# Editing a helical minibinder against a Mesorhizobium CdiI protein

A methionine projects from a loop of the target, a CdiI immunity protein domain-containing protein from Mesorhizobium, offering a flexible, nonpolar side chain to a 78-residue minibinder. The site also includes a second loop and a helical stretch bearing acidic and aromatic residues.

Target sequence: MTDNTGGAGTPKVAERPISDILLNQRYRNHLIGYFEWVSSHEEQRKYQAAVPNVRIPHEAFNQWGDYASDEVLEHYAEPVFSIDEQQALRDYRTVLNRVSDDTPKMLPPLEQVIGTEPWERLRRAAARALEVFMRRGPFDWEVEQFPAV

Starting binder sequence: SFSERLLHFVREIFKEATRENEATDDKKELQNLLKGVEFFIKRTEIGAEKYPDVREELLIVLEKFKALREKVIEKLKQ

Folding the sequences together gives this model.
Amino acid sequence: MTDNTGGAGTPKVAERPISDILLNQRYRNHLIGYFEWVSSHEEQRKYQAAVPNVRIPHEAFNQWGDYASDEVLEHYAEPVFSIDEQQALRDYRTVLNRVSDDTPKMLPPLEQVIGTEPWERLRRAAARALEVFMRRGPFDWEVEQFPAV
Amino acid sequence: SFSERLLHFVREIFKEATRENEATDDKKELQNLLKGVEFFIKRTEIGAEKYPDVREELLIVLEKFKALREKVIEKLKQ
């Protein structure tokens, strides 16, 4: 889970709009965090324990929709997303869509999905995507690492 | 579609949350329920903004969650 500074956020002075580069850096960091928790039973269990009345298996679909909807994926490009990273997102989406088709619309609690074949396919796909993204690791949340040319 | 999956999920979660509120007087369980209801208010708001095809249906569920939140808060006062 990534915190936004200042929820309703009102800076004391007018600030520049966040650039597309910095915005994409932040979305990339969110996707790394997403893959970190989806790929790990330990992290899944920590997340579930933090929100006991939330069925966190659904968050695998919900958060993907937040960060990587089909429209948004078309805008993830170099230099923020490498070609390999862009492909990793599409490969993961293929698995996520198949898992969605293979599972009920109402998923059971986390401990009932862990070990099931579709969930473990998703977990392994998230781990593969994470390996690609961790070649470069997360970028700075506040400082553009790729100035516009 | 993911929008239809979300709508189905929040509808079912609302039913479960309602039954849980009716079934328990335990303060710790009600506090956990309240946290969950607040989570689903936010999730439903995001979905209504994101998914025009199910927006009106999600806004209906959102108002139901808001009403349930008030019932849980009131029960916690007892």
């Amino acid at each position: 889970m990534t915190d936004n500074t200042g929820g309703a956020g009102t800076p004391k002075v007018a600030e520049r709009p966040i650039s597309d580069i910095l915005l994409n850096q932040r979305y990339r960091n969110h996707l790394i965090g997403y893959f970190e928790w989806v790929s790990s039973h330990e992290e899944q269990r920590k997340y579930q324990a933090a929100v006991p009345n939330v069925r966190i298996p659904h968050e695998a679909f919900n958060q993907w929709g937040d960060y990587a909807s089909d429209e948004v994926l078309e805008h993830y490009a170099e230099p923020v997303f490498s070609i390999d990273e862009q492909q990793a997102l599409r490969d993961y989406r293929t698995v996520l869509n198949r898992v969605s088709d293979d599972t009920p619309k109402m998923l059971p609690p986390l401990e009932q999905v862990i070990g099931t074949e579709p969930w473990e396919r998703l977990r392994r796909a998230a781990a593969r995507a994470l390996e690609v993204f961790m070649r470069r690791g997360p970028f700075d949340w506040e400082v553009e690492q790729f100035p516009a040319v | 579609s993911f929008s239809e999956r979300l709508l189905h999920f929040v509808r079912e979660i609302f039913k479960e949350a309602t039954r849980e509120n009716e079934a328990t007087d335990d303060k710790k369980e009600l506090q956990n329920l309240l946290k969950g209801v607040e989570f689903f208010i936010k999730r439903t708001e995001i979905g209504a903004e994101k998914y025009p095809d199910v927006r009106e249906e999600l806004l209906i569920v959102l108002e139901k969650f808001k009403a349930l939140r008030e019932k849980v808060i009131e029960k916690l006062k007892q």

The binder's first helix lies against that methionine, target M106, and reaches target F61 and W64. Its second helix runs from the loop around target V54 to the acidic target residues E59 and D66. Every structure and binding outcome here comes from a prediction, with nothing measured. Each design is made from the running best, initially the starting binder, and compared with it.

## Design 1: L33S and R43S

Together, L33S and R43S reduce predicted binding. In the starting binder's second helix, L33 grazes target N53, while R43 forms salt bridges with target E59 and D66 and rests against N62. Serine is short and uncharged, so losing the bridges is a plausible cause, but the variant cannot be placed reliably on the target.

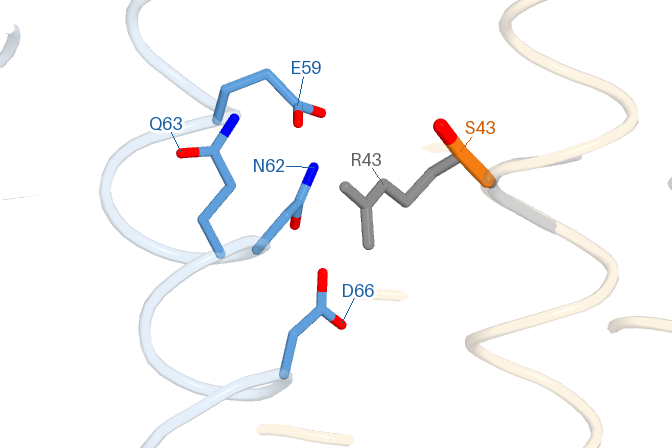
R43S is overlaid on the earlier pose near target E59, N62 and D66, with the old side chain gray, the new one orange and target residues blue. These views use one predicted model apiece and draw its polar contacts as dashes; some don't hold up in repeat predictions, and the text doesn't count them.

## Design 2: R5W and Y51S

Predicted binding is reduced with R5W and Y51S. R5, in the binder's first helix, lies against target F61 and hydrogen-bonds to target S100, T103 and P104, while binder loop residue Y51 only brushes target G65. Tryptophan probably cannot reproduce arginine's fan of hydrogen bonds, although the variant has no dependable pose to confirm this.

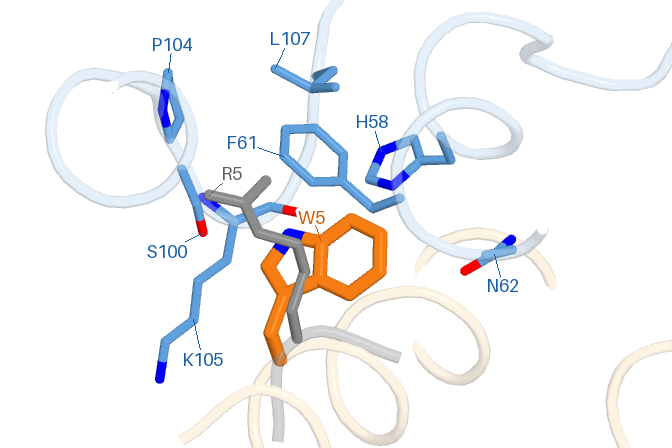
R5W is superimposed on the earlier pose beside target F61, S100 and P104.

## Design 3: R5E and F9L

The first-helix edits R5E and F9L reduce predicted binding. Glutamate reverses the charge of binder R5 and cannot donate its side-chain hydrogen bonds. Leucine removes the ring that binder F9 sets against target R55, H58 and M106. Either loss could matter, and the new contacts are uncertain.

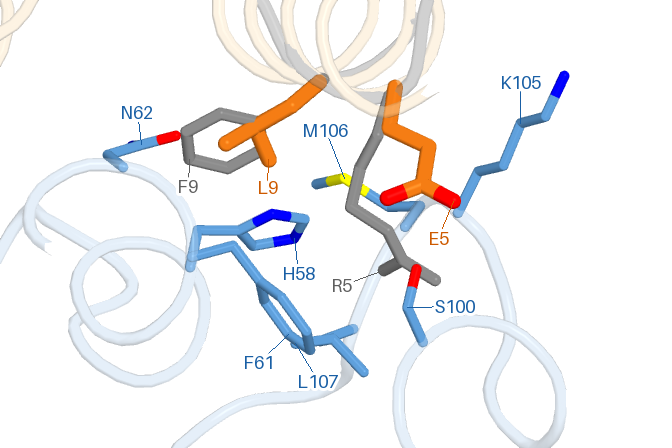
R5E and F9L are laid onto the earlier pose among target H58, F61, S100 and M106.

## Design 4: F2Q and R43Q

With F2Q and R43Q, predicted binding is reduced. F2, at the start of the binder's first helix, sits against the hydrophobic target residues F61, W64 and L96. Glutamine is polar but neutral, so it seems ill suited both to that patch and to replacing the salt bridges of binder R43. No trustworthy pose emerges, and the starting binder remains the running best.

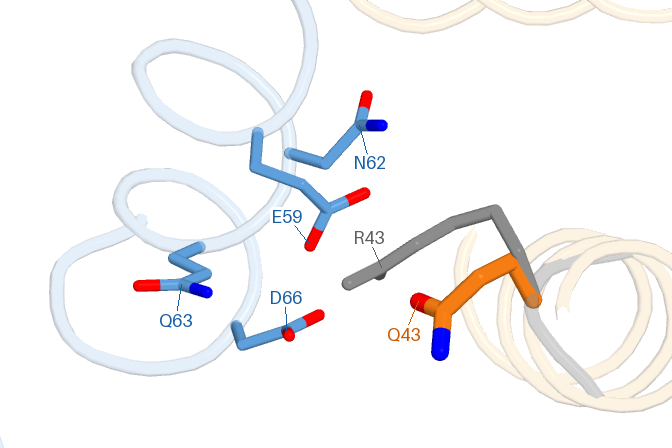
R43Q is shown on the earlier pose with target E59, N62 and D66.

## Design 5: A17L and L33I

A17L and L33I greatly improve predicted binding. In the binder's first helix, A17 has no steady target contact, whereas L17 reaches target N53. Binder I33 only skims N53, as leucine does. Elsewhere, binder R5 gains packing and a backbone hydrogen bond with target K105.

The larger side chain at position 17 may fill space beside the target loop, but the pair must share the credit. Both edits enter the running best.

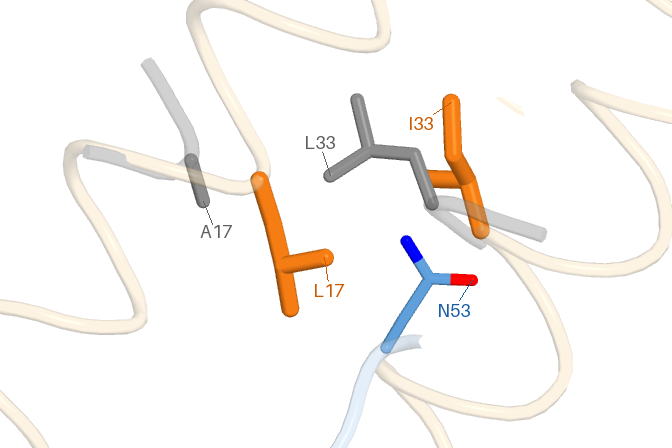
A17L and L33I appear beside target N53.

## Design 6: F40Y

Predicted binding is improved by F40Y alone. This second-helix residue keeps its contact with target V54 and adds a hydrogen bond to the backbone of target R55. The new hydroxyl plausibly explains the gain, even though binder L17 loses its contact with target N53 and binder R5 loses hydrogen bonds to target T103 and the K105 backbone. Y40 is carried forward.

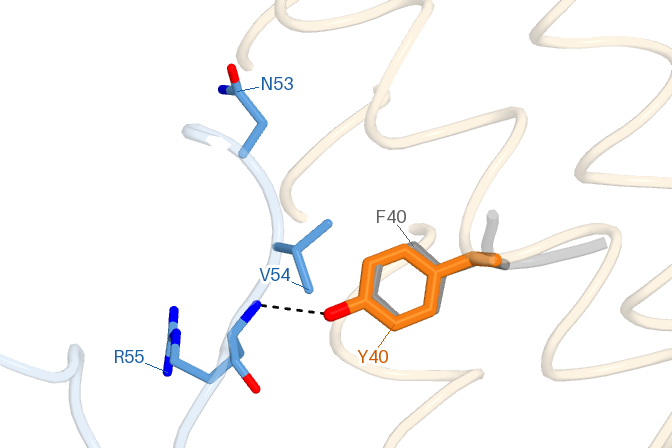
F40Y is drawn with target N53, V54 and R55.

## Design 7: F39Y

The same substitution one position earlier, F39Y, reduces predicted binding. Binder F39 lies against target V54 and E59. Tyrosine keeps those contacts, adds target V51 and hydrogen-bonds to target Y47 and E59, so the contacts do not explain the result. One possibility is that stripping water from the hydroxyl costs more than the new bonds repay.

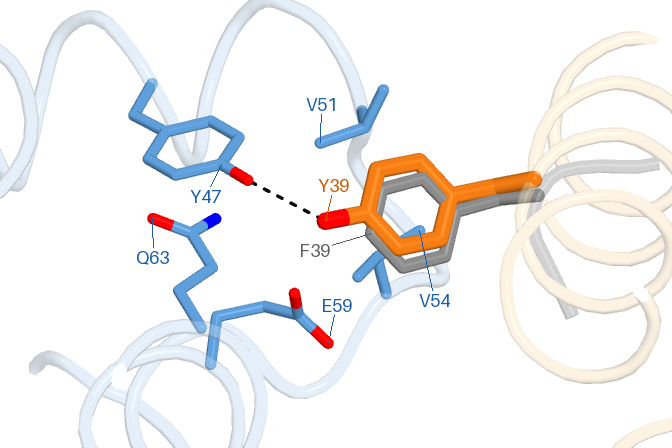
F39Y is shown among target Y47, V51, V54 and E59.

## Design 8: L6S and N32Q

Combining L6S with N32Q leaves predicted binding reduced. Second-helix position 32 meets target P52 with either amide. In the first helix, L6 lightly touches target N62, while serine makes no steady contact. Binder F2 also loses target F61 and W64, and binder K50 loses its packing against target D66. Leucine may help seat this end of the binder, a support that a small polar residue would not provide.

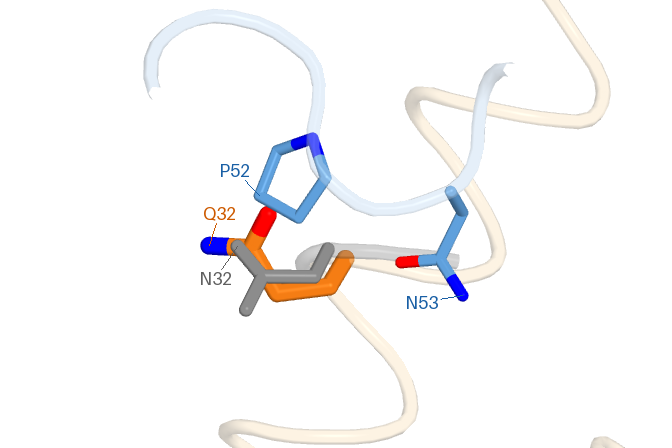
N32Q is pictured next to target P52 and N53.

## Design 9: F2L and Y40M

F2L and Y40M improve predicted binding. Binder L2 keeps target F61 but gives up W64 and L96, and binder M40 keeps target V54 without the hydrogen bond to R55. Elsewhere, binder F9 shifts from target R55 to V54, binder F39 gains target Y47, and binder R5 recovers its hydrogen bond to target T103.

Slimmer nonpolar side chains may let the helices settle more favorably, though the contribution of each edit is unknown. Both join the running best.

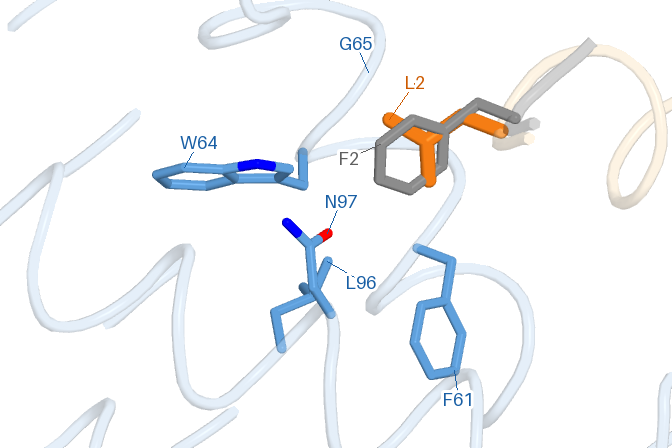
F2L is displayed with target F61, W64 and L96.

## Design 10: G36A and M40L

Predicted binding is essentially unchanged by G36A and M40L, both in the second helix. Binder G36 has only glancing contact with target V51 and V54, whereas alanine rests against target N53. Leucine, like methionine, covers target V54. Binder R5 gains a hydrogen bond to the target T103 backbone, while binder R5, F9 and I13 each lose some packing. These changes may offset one another, and neither edit is kept.

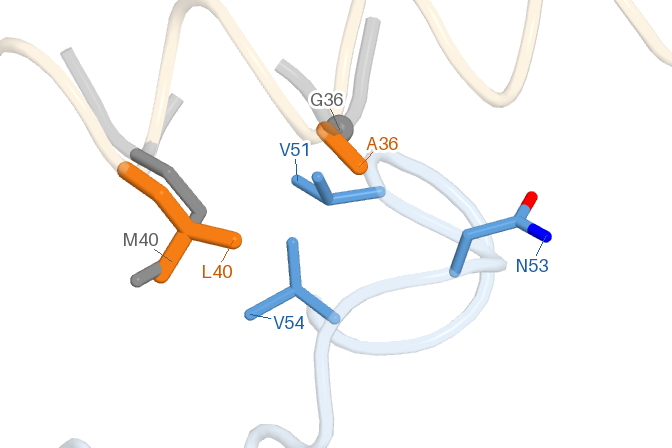
G36A and M40L are seen alongside target V51, N53 and V54.

## Design 11: E16Y and I46E

The pair E16Y and I46E reduces predicted binding. In the first helix, binder E16 trades its salt bridge with target R55 for a tyrosine contact with target N53. In the second, binder I46, which just reaches target D66, becomes a negative charge close to that aspartate. Both edits look electrostatically unfavorable. Binder F9 also loses target M106, although binder L17 regains target N53.

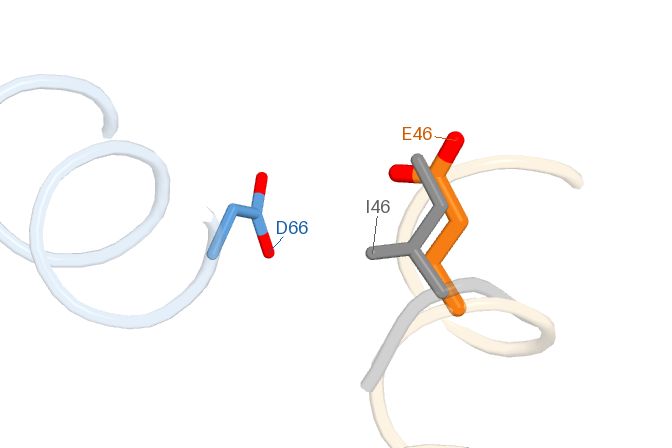
I46E is drawn near target D66.

## Design 12: R5W and Y51L

Predicted binding is sharply reduced with R5W and Y51L. In the running best, R5 contacts target F61 and K105 and hydrogen-bonds to target S100, T103 and P104, while Y51 scarcely meets target G65. The variant's placement is unreliable. Losing the arginine is the likelier cause, but an effect on the binder's loop cannot be excluded.

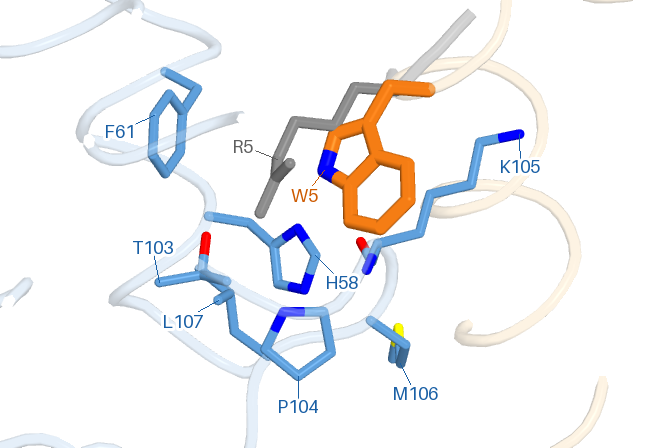
R5W is overlaid on the earlier pose near target F61, T103, P104 and K105.

## Design 13: E12D and E16W

E12D and E16W, both in the first helix, greatly reduce predicted binding. Binder E12 leans on target M106, which the shorter aspartate may struggle to reach. Tryptophan at position 16 adds bulk and removes the charge that pairs with target R55. Without a credible pose for the variant, both explanations remain inferences.

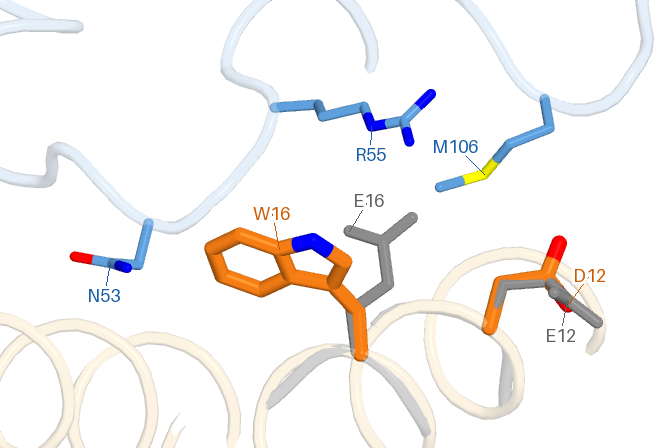
E16W and E12D are placed on the earlier pose beside target N53, R55 and M106.

## Design 14: E12Q and R43H

With E12Q and R43H, predicted binding is strongly reduced. Binder Q12 still contacts target M106. Binder H43, however, makes only a hydrogen bond to target E59, where arginine bridges E59 and D66. Binder F39 also loses target Y47, and binder K50 loses a hydrogen bond to target S69. Histidine, shorter than arginine and mostly neutral, is the more probable cause.

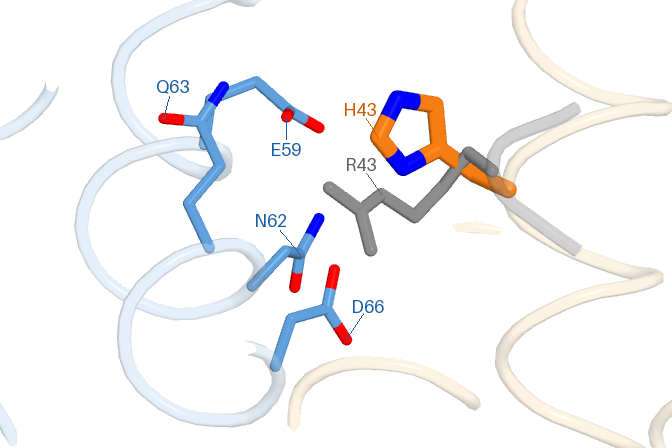
R43H is shown with target E59, N62 and D66.

## Design 15: K35M

K35M leaves predicted binding about the same. This second-helix lysine only brushes target A50 and V51, and methionine merely adds a faint contact with target P52. The position seems too peripheral for this swap to matter, and the running best keeps K35.

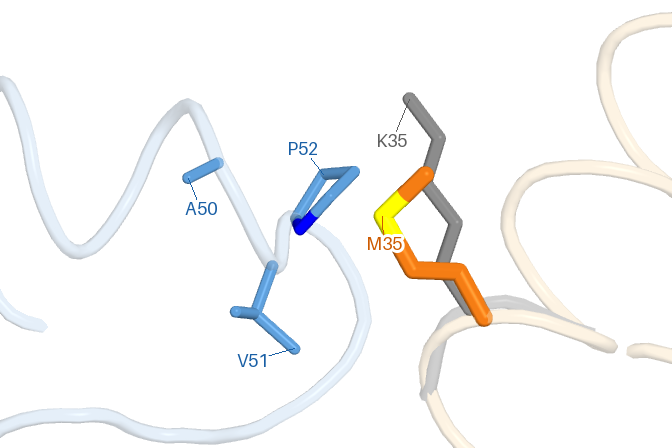
K35M appears near target A50, V51 and P52.

## Design 16: M40L

On its own, M40L leaves predicted binding effectively unchanged. Leucine preserves the contact with target V54, and the shifts elsewhere match those of design 10, suggesting that G36A contributes little there. Either nonpolar side chain appears to serve, and M40 stays.

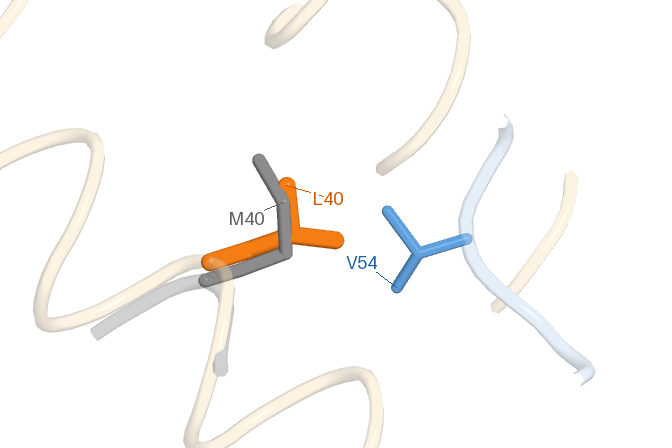
M40L is pictured against target V54.

## The overall best

Design 9 is the overall best, with predicted binding greatly improved over the start. It differs from the starting binder by F2L, A17L, L33I and F40M.

Final binder sequence: SLSERLLHFVREIFKELTRENEATDDKKELQNILKGVEFMIKRTEIGAEKYPDVREELLIVLEKFKALREKVIEKLKQ

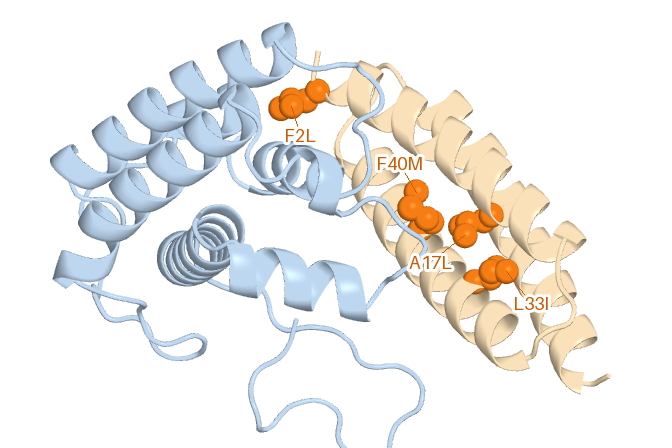
The final complex shows the target in pale blue and the binder in pale orange, with side chains that differ from the start as orange spheres.

## What this target wants from a binder

The predictions favor arginine at binder position 5, hydrogen-bonding to target S100, T103 and P104, and at position 43, bridging target E59 and D66. They also favor glutamate at position 16, opposite target R55. Every design replacing one of these fares worse, although each also carries a second edit.

Around those anchors, the best model sets binder H8, F9, E12 and I13 against target M106, and binder F9, F39 and M40 against target V54. The predictions prefer phenylalanine to tyrosine at binder position 39. They favor leucine at position 2 combined with methionine or leucine at 40, and leucine at 17 combined with isoleucine at 33.

The paired edits also suggest avoiding a negative charge beside target D66 and a small polar residue at binder position 6. Extra hydrogen bonds are no guarantee, since the same added hydroxyl improves predicted binding at position 40 and reduces it at 39.